Antibody replacements at a helical site on PrtN

A phenylalanine at the end of a helix, with leucines and a tryptophan nearby, marks this site on the pyocin activator protein PrtN from Gammaproteobacteria. The binder is an antibody Fv.

Target sequence: MLARDLLYRYGPLLGQDELWRALGYMSLDGLRQAQARGTVPVHVFSLEKRRGKFALSRDVAHWLASQFLAPDQAVPT

Starting design: VH: QVQLQQSGAELARPGASVKLSCKASGYSILNAVIQWLKQRPGQGLEWIGAILPVFGITKFTQKFKDKATLTADKSSTTAYMQLSSLASEDSAVYYCARLLLLAQTLLYWGQGTTLTVSS VL: QAVVTQESALTTSPGETVTLTCRSSTGAITTSHYVNWVQEKPDHLFTGLIGGTLDRLPGVPARFSGSLIGDKAALIITGAQTEDEAIYFCALTSGGYSVFGGGTKLTVL

The predicted pose of the binder on its target:
């Protein structure tokens, strides 16, 4: 269900400008630095004859929902 | 720079409802979390709830579960909080804040909306 | 539920370094936690300073930094200025939920 909402708005793939915004980086450079460090929370890949980096909209949707719906709080209870 | 613009001051009677708005300037809020907070005079910040607008999913503290309703206009950049069954303890300044789920960052804050509930 | 505790008030002078702290009642604040520092100036003006415990937000002056000191999170103002007189809140944040401390009133004389 969550992936369907992103597919409706962005299609099956999120590229550069949509990707860093959807993941919550502050800039494209922020995403690039995280990719170099291996800390991007979803699989990021290249496509033949297309400039830039991509992720599956479903993977981003799953990640967003997992972060928001997580029952564990950062603050110990 | 992106800013959050909140609606103007509200004056309401006990038992009424009010709908407060929070509009992002220059950004869509679809993929952001919008948190809502309450500050009564001389008190700190009290967390009310949050919405992830792209999916319309919400969280609340138990205290506000039956008091507040959070929505967003998916065709624009505006989030809303409706407060129902207003009472004097609902008089406060209400803030929205944009949270980035990456590193749980509270990036932008609205200027606050003052609600006065008087008989 | 966790209680987040901050100094109620601190006084400093222009040019001095001041450290504000943030403690959780439920245990040590570690690298697995996310702390935000937010400044409130007169007329309810809130500005984010630090996110993710350590990361200065865009446009925030370099004199503000986030740190972990022992079992607490800290906001360090290196070379305080008179305009830094404000109330500073820390918040422990997870999954779109935040627990705020009571705020520290910083006076810069």
């Amino acid at each position: 269900m969550l992936a369907r909402d992103l597919l409706y708005r962005y299609g099956p793939l999120l590229g550069q400008d949509e990707l860093w915004r959807a993941l919550g980086y502050m800039s494209l450079d922020g995403l690039r630095q995280a990719q170099a460090r291996g800390t991007v929370p979803v699989h990021v890949f290249s496509l033949e004859k297309r400039r830039g980096k991509f992720a599956l909209s479903r993977d981003v949707a799953h990640w967003l929902a997992s972060q928001f719906l997580a029952p564990d709080q950062a603050v110990p209870t | 720079q992106v800013q959050l613009q909140q609606s103007g001051a509200e004056l309401a009677r006990p038992g009424a409802s009010v709908k407060l708005s929070c509009k992002a300037s220059g950004y869509s809020i679809l993929n952001a979390v919008i948190q809502w907070l309450k500050q009564r005079p001389g008190q700190g910040l009290e967390w009310i709830g949050a919405i992830l607008p792209v999916f319309g999913i919400t969280k609340f503290t138990q205290k506000f579960k039956d008091k507040a309703t959070l929505t967003a206009d998916k065709s624009s950049t505006t989030a809303y909080m409706q407060l129902s069954s207003l009472a004097s303890e609902d008089s406060a300044v209400y803030y929205c804040a944009r949270l980035l789920l990456l590193a749980q960052t509270l990036l932008y804050w609205g200027q606050g909306t003052t609600l006065t509930v008087s008989s | 539920q966790a209680v987040v505790t901050q100094e109620s008030a601190l006084t400093t002078s222009p040019g001095e370094t001041v450290t504000l702290t943030c403690r959780s009642s439920t245990g040590a604040i570690t690298t697995s936690h996310y702390v935000n520092w937010v400044q409130e100036k007169p007329d309810h003006l809130f500005t984010g300073l630090i996110g993710g415990t350590l990361d200065r937000l865009p446009g925030v002056p370099a004199r503000f930094s986030g740190s972990l000191i022992g079992d607490k999170a800290a906001l360090i103002i290196t070379g305080a200025q008179t305009e830094d007189e404000a109330i500073y809140f820390c918040a422990l944040t997870s999954g779109g939920y935040s627990v705020f401390g009571g705020g520290t009133k910083l006076t810069v004389l």

The structures and binding effects described here may be plausible, but all are computed and none is measured. Binder residues carry H: for the heavy chain or L: for the light chain, while target residues, such as that phenylalanine, F68, have no prefix. Numbering is sequential along each chain. Each variant is made from and compared with the parent, the best design so far, and its replacements are carried forward only if it becomes the new parent.

1. What does L:T93->V do in CDR-L3, where the threonine has no lasting contact with the target? Prediction: Affinity is expected to stay about the same. Valine makes no steady contact either, so exchanging a hydroxyl for a methyl group probably matters little to the interface.

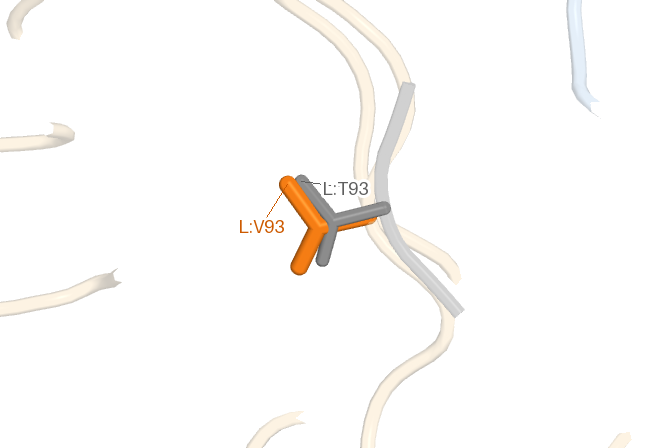
L:T93->V is shown with the old side chain gray and the new one orange; target residues, blue in close-ups, are too distant to appear. Only one of the repeated predictions is pictured each time, with dashes for its possible hydrogen bonds; the text counts only contacts that most of the models share.

2. H:L101 in CDR-H3 rests against L64, Q67 and F68, while L:S94 in CDR-L3 grazes D72 and Q73. What follows from H:L101->R + L:S94->V? Prediction: The pair is expected to reduce affinity sharply. No reliable bound structure emerges. Burying a charge beside L64 and F68 is a likely cause, though the two replacements are not tested separately.

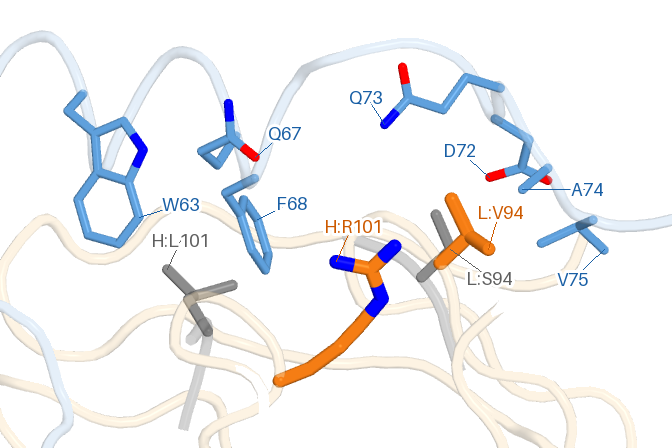
H:L101->R + L:S94->V is shown with W63, Q67, F68 and D72 through V75.

3. L:V99 in CDR-L3 only brushes V75. How does L:V99->P fare? Prediction: It performs much like the parent in silico. Proline skims Q73, while H:W47 and H:K59 pick up V75 and H:Q62 reaches T77. These added contacts with the target's C-terminal tail seem to be worth little.

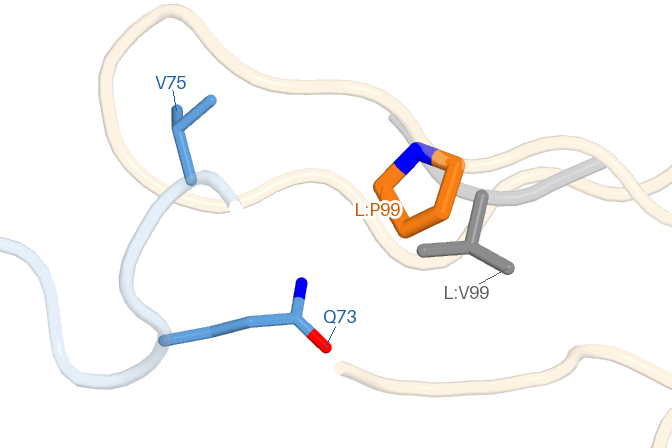
L:V99->P is shown beside Q73 and V75.

4. L:Y97 in CDR-L3 has no steady partner on the target. Does removing its hydroxyl with L:Y97->F matter? Prediction: The variant is predicted to bind about as tightly as the parent. Phenylalanine lies against D72 and V75, and L:L92 gains A74, again suggesting that extra packing on the tail brings little return.

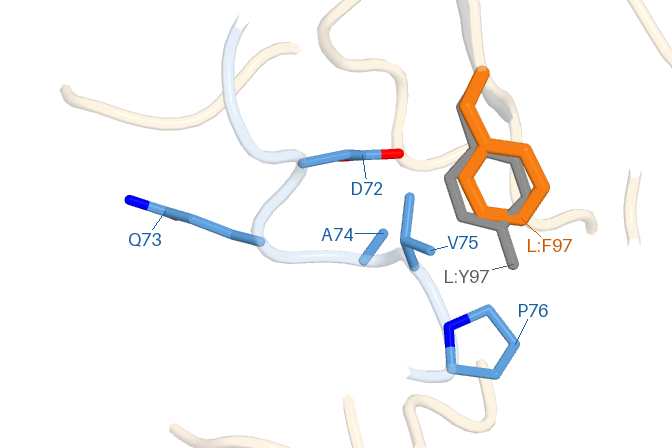
L:Y97->F is shown with the stretch from D72 to P76.

5. L:G95 in CDR-L3 sits just within reach of Q67 and F68. What comes of L:G95->A? Prediction: The replacement is expected neither to help nor to hurt. Alanine makes only glancing contact with Q67, F68 and A70, so there appears to be room for a methyl group but little for it to grip.

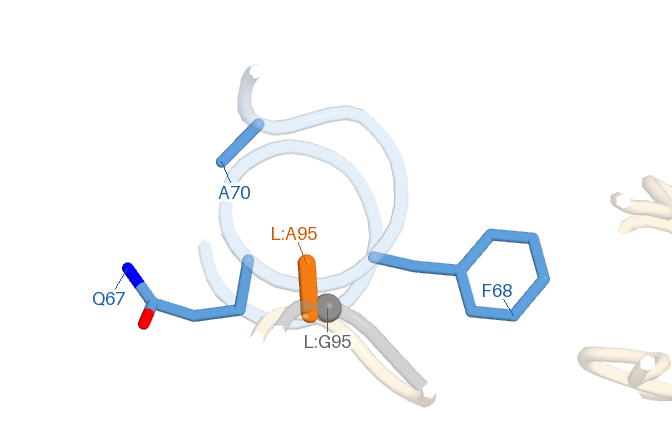
L:G95->A is shown near Q67, F68 and A70.

6. H:V33 in CDR-H1 touches F68, and H:L102 in CDR-H3 nestles among G24, Y25, P41 and W63. What is the effect of H:V33->W + H:L102->D? Prediction: This variant is predicted to bind far more weakly. Its position on the target is uncertain. Tryptophan may crowd F68, and aspartate would put a charge in largely nonpolar surroundings; either could account for the loss.

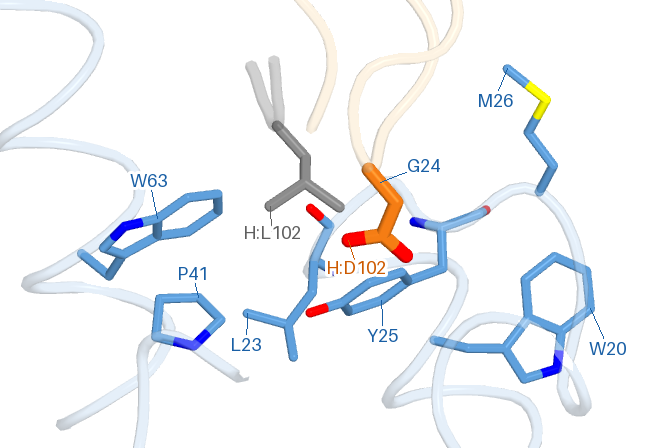
H:L102->D, laid onto the parent's pose, is shown with G24, Y25, P41 and W63.

7. H:L102->W + L:Y34->F enlarges the leucine that meets G24, Y25, P41 and W63, and trims a CDR-L1 tyrosine with no stable target contact. How does it compare? Prediction: It underperforms the parent in silico. The modelled complex is too uncertain to give new contacts. Tryptophan may be too bulky for the leucine's niche, although an effect of L:F34 cannot be excluded.

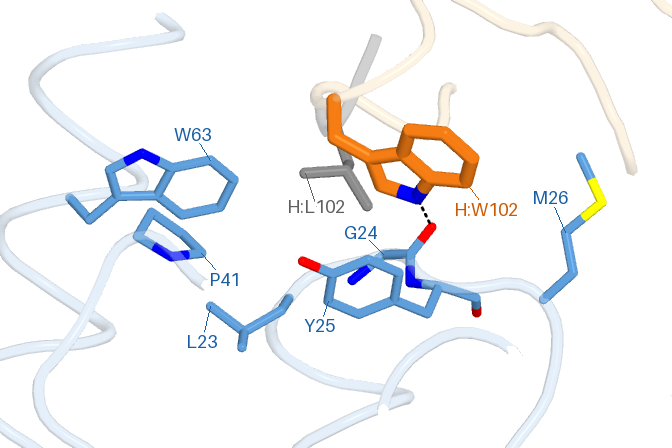
H:L102->W is shown with L23 through M26, P41 and W63.

8. H:L30 in CDR-H1 leans on R9, and H:L102 on G24, Y25, P41 and W63. What happens with H:L30->I + H:L102->F? Prediction: Together they are expected to hurt binding. H:I30 holds no steady contact, H:F102 keeps G24, Y25 and W63 but loses P41, and H:L101 slips off F68. Both replacements remain hydrophobic, which points to a poorer shape at one or both positions.

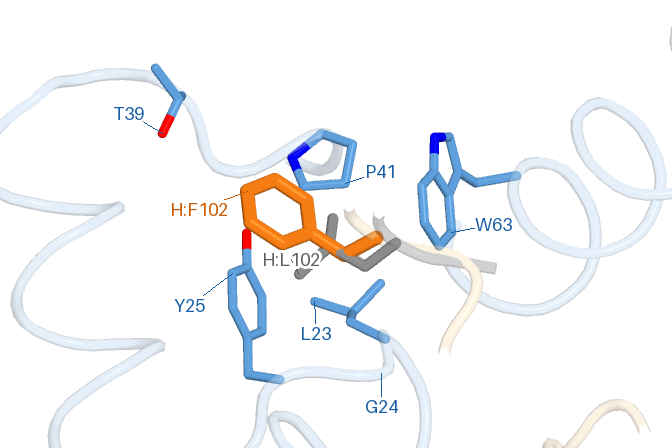
H:L102->F is shown with G24, Y25, T39, P41 and W63.

9. H:V33 contacts F68, and L:L92 in CDR-L3 contacts V75. Where does H:V33->Y + L:L92->E lead? Prediction: The combination is expected to reduce affinity greatly. The antibody cannot be placed with confidence. As in variant 6, a large ring at H:33 may leave too little room for F68, but here too a new negative charge offers another explanation.

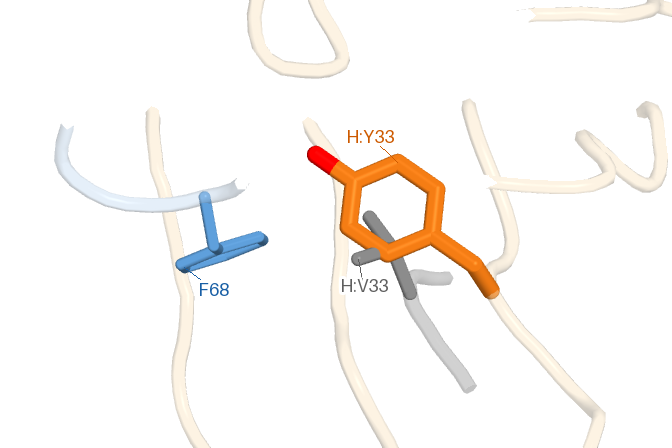
H:V33->Y is shown next to F68.

10. H:L52 in CDR-H2 lies against L64 and F68, while L:G95 grazes Q67 and F68. What does H:L52->F + L:G95->N do? Prediction: The pair is expected to enhance affinity, and this variant becomes the parent. H:F52 keeps both partners, and L:N95 touches L69 and hydrogen-bonds to its backbone. In CDR-H1, H:S28 meets R21, H:L30 trades R9 for A22, and H:N31 bonds to the A22 backbone. Broader nonpolar packing and the new hydrogen bonds may both contribute, so neither replacement earns sole credit.

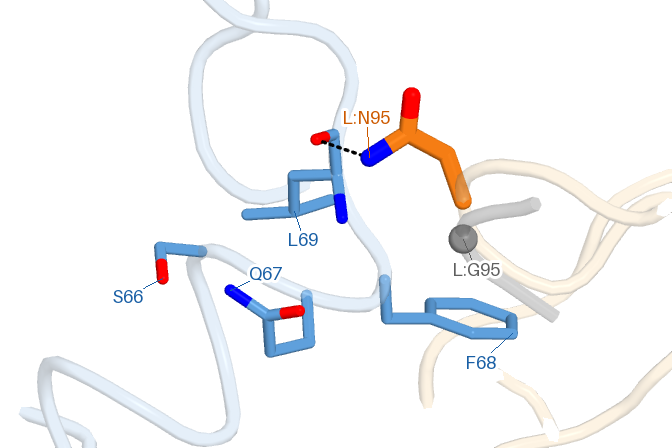
L:G95->N is shown with S66, Q67, F68 and L69.

11. L:Y97 still lacks a steady target contact. How does L:Y97->F behave in the new parent? Prediction: Affinity is again expected to change little. This time phenylalanine finds no lasting partner, and with variant 4 this suggests that the hydroxyl is dispensable.

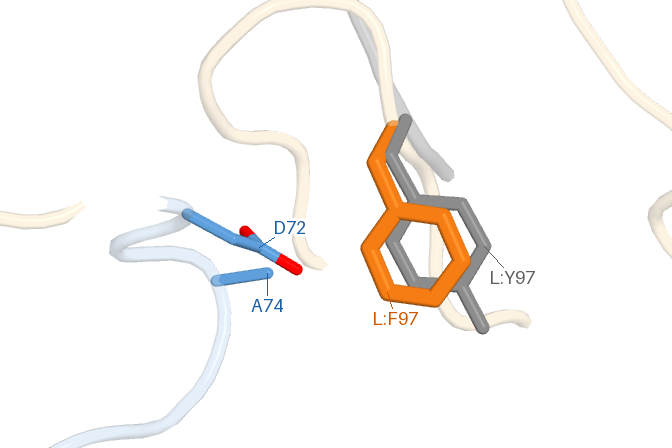
L:Y97->F is shown near D72 and A74.

12. H:I57 in CDR-H2 now touches only F68. Does moving its branch point with H:I57->L make a difference? Prediction: The variant is predicted to bind more tightly and takes over as the parent. Leucine reaches both F68 and L69. This lone replacement preserves size and hydrophobicity, so the likely reason is a shape better matched to the end of the helix.

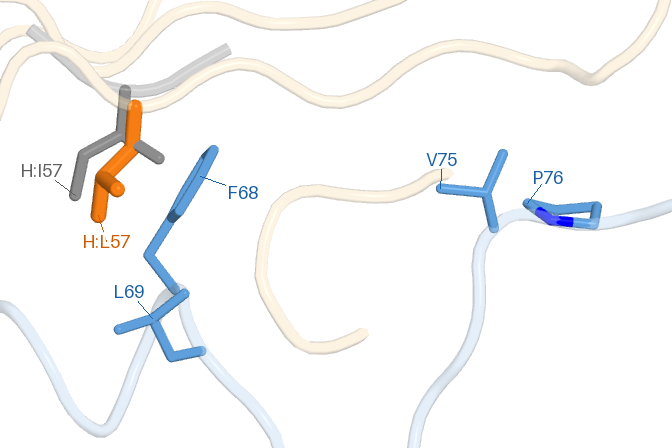
H:I57->L is shown with F68, L69, V75 and P76.

13. In this parent H:L101 meets L64 and Q67, and L:G96 in CDR-L3 brushes Q67 and F68. What results from H:L101->M + L:G96->A? Prediction: The variant outperforms the parent in silico, and both replacements are carried forward. Methionine spans W63, L64, Q67 and F68, while alanine settles against F68. A flexible nonpolar chain and an added methyl group plausibly fill gaps around the helix, though their separate shares are unknown.

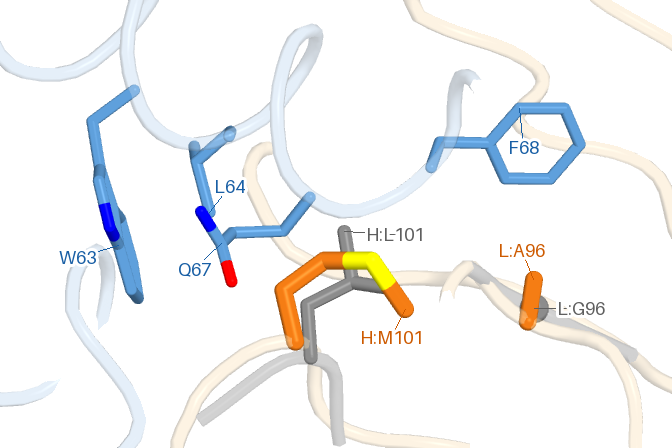
H:L101->M + L:G96->A is shown with W63, L64, Q67 and F68.

14. H:K59 in CDR-H2 lies along F68 and hydrogen-bonds to its backbone. What does the charge reversal H:K59->E bring? Prediction: It is expected to hurt binding severely. No dependable pose is found. Lysine can donate a hydrogen bond to a backbone carbonyl, whereas glutamate cannot and may be repelled by the carbonyls exposed at the helix end.

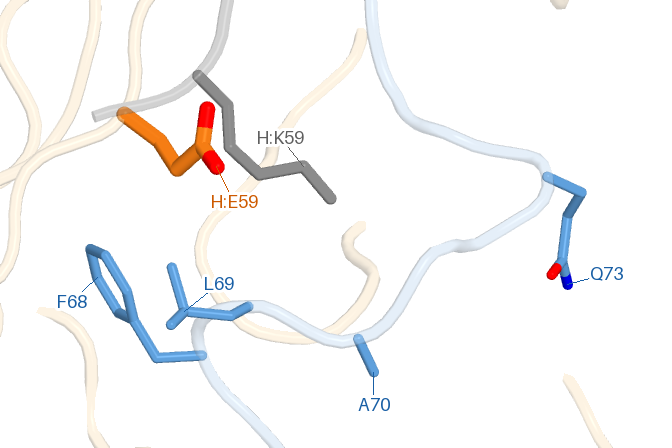
H:K59->E is shown with F68, L69, A70 and Q73.

15. H:V54 in CDR-H2 makes only slight contact with L2. How does H:V54->Y fare? Prediction: It is predicted to bind more weakly. Tyrosine rests on D5 and L6 and hydrogen-bonds to D5, while L:N95 loses its contact with A70. The contacts do not clearly explain the result, although the larger ring may nudge the antibody out of its fit elsewhere.

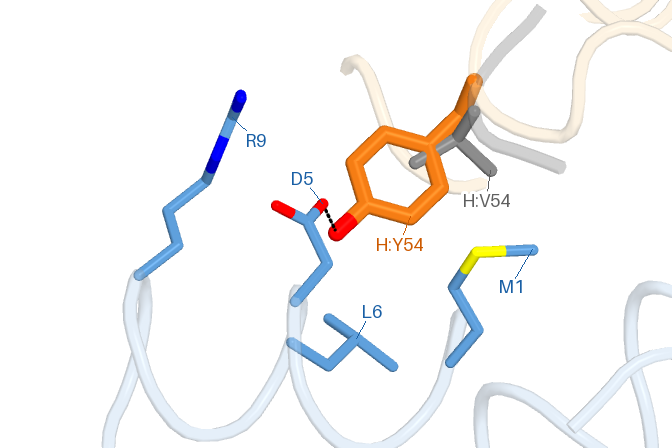
H:V54->Y is shown with M1, D5, L6 and R9.

16. H:L30 now sits among L6, Y10 and A22, and H:F52 covers L64 and F68. What follows from H:L30->F + H:F52->L, which restores the starting residue at H:52? Prediction: These replacements are expected to reduce affinity. H:F30 has no steady partner, while H:L52 touches L64, A65 and F68. H:L100 gains M26, but H:S28 loses R21, H:N31 loses its bond to A22, and H:F55 leaves L64. A displaced CDR-H1, the missing ring at H:52, or both may be responsible.

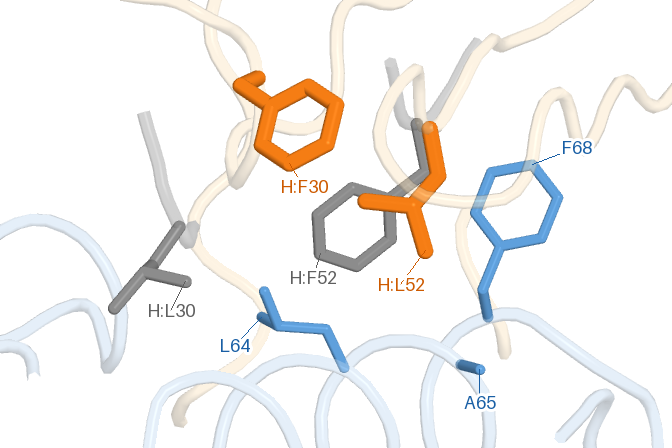
H:L30->F + H:F52->L is shown with L64, A65 and F68, the parent laid onto the variant's pose.

17. H:F55 in CDR-H2 presses on A61 and L64, and H:L102 on G24, Y25 and W63. What is the effect of H:F55->H + H:L102->F? Prediction: The variant underperforms by a wide margin in silico. Histidine turns to L2 and D5, hydrogen-bonding to D5, and H:F102 keeps G24 and Y25 but misses W63. L:N95 adds a bond to the S66 backbone. The new polar contacts apparently cannot repay the lost nonpolar packing, though the cost cannot be divided between the replacements.

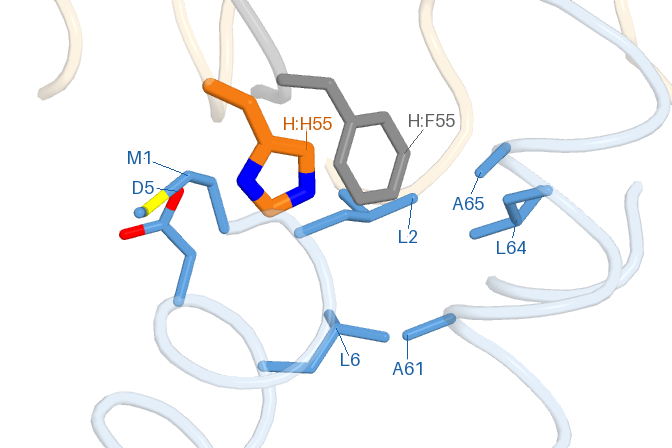
H:F55->H is shown with L2, D5, A61 and L64.

The best design is variant 13, which is predicted to bind far more tightly than the starting design and has a confidently modelled interface. It carries H:L52->F + H:I57->L + H:L101->M + L:G95->N + L:G96->A.

Final design: VH: QVQLQQSGAELARPGASVKLSCKASGYSILNAVIQWLKQRPGQGLEWIGAIFPVFGLTKFTQKFKDKATLTADKSSTTAYMQLSSLASEDSAVYYCARLLMLAQTLLYWGQGTTLTVSS VL: QAVVTQESALTTSPGETVTLTCRSSTGAITTSHYVNWVQEKPDHLFTGLIGGTLDRLPGVPARFSGSLIGDKAALIITGAQTEDEAIYFCALTSNAYSVFGGGTKLTVL

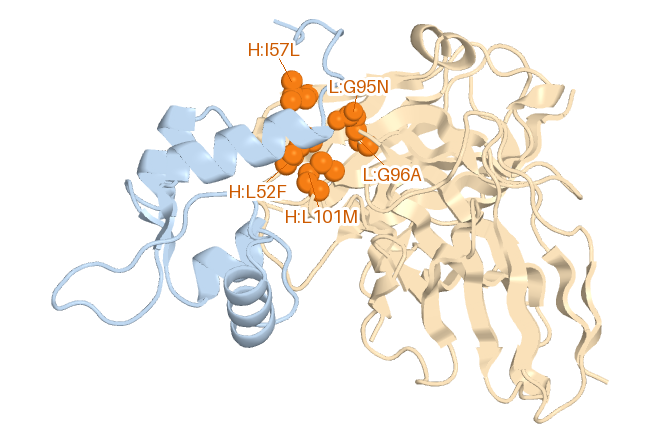
The whole final complex is shown with the target pale blue, the binder pale orange and the side chains that differ from the start as orange spheres.

The predictions favor a close, largely nonpolar enclosure around F68 and its helix. Small side chains at H:V33, H:A50 and L:A96 border F68, together with aromatic H:F52, flexible H:M101 and H:L57, where leucine is preferred to isoleucine. H:F55 covers A61 and L64, and H:L102 fits against G24, Y25 and W63. Polar groups are favored where they meet the target's backbone: H:K59 at F68, L:N95 at Q67 and L69, H:Q104 at Q67, and H:N31 at R21 and A22, next to the packing of H:L30.

The predictions argue most directly against glutamate at H:59 and tyrosine at H:54. On the less certain evidence of paired replacements, they also disfavor charges at H:101 and H:102, aromatic rings at H:30, H:33 and H:102, and histidine at H:55. Extra contacts with the C-terminal tail leave predicted affinity about the same, whereas every predicted gain involves the residues surrounding F68.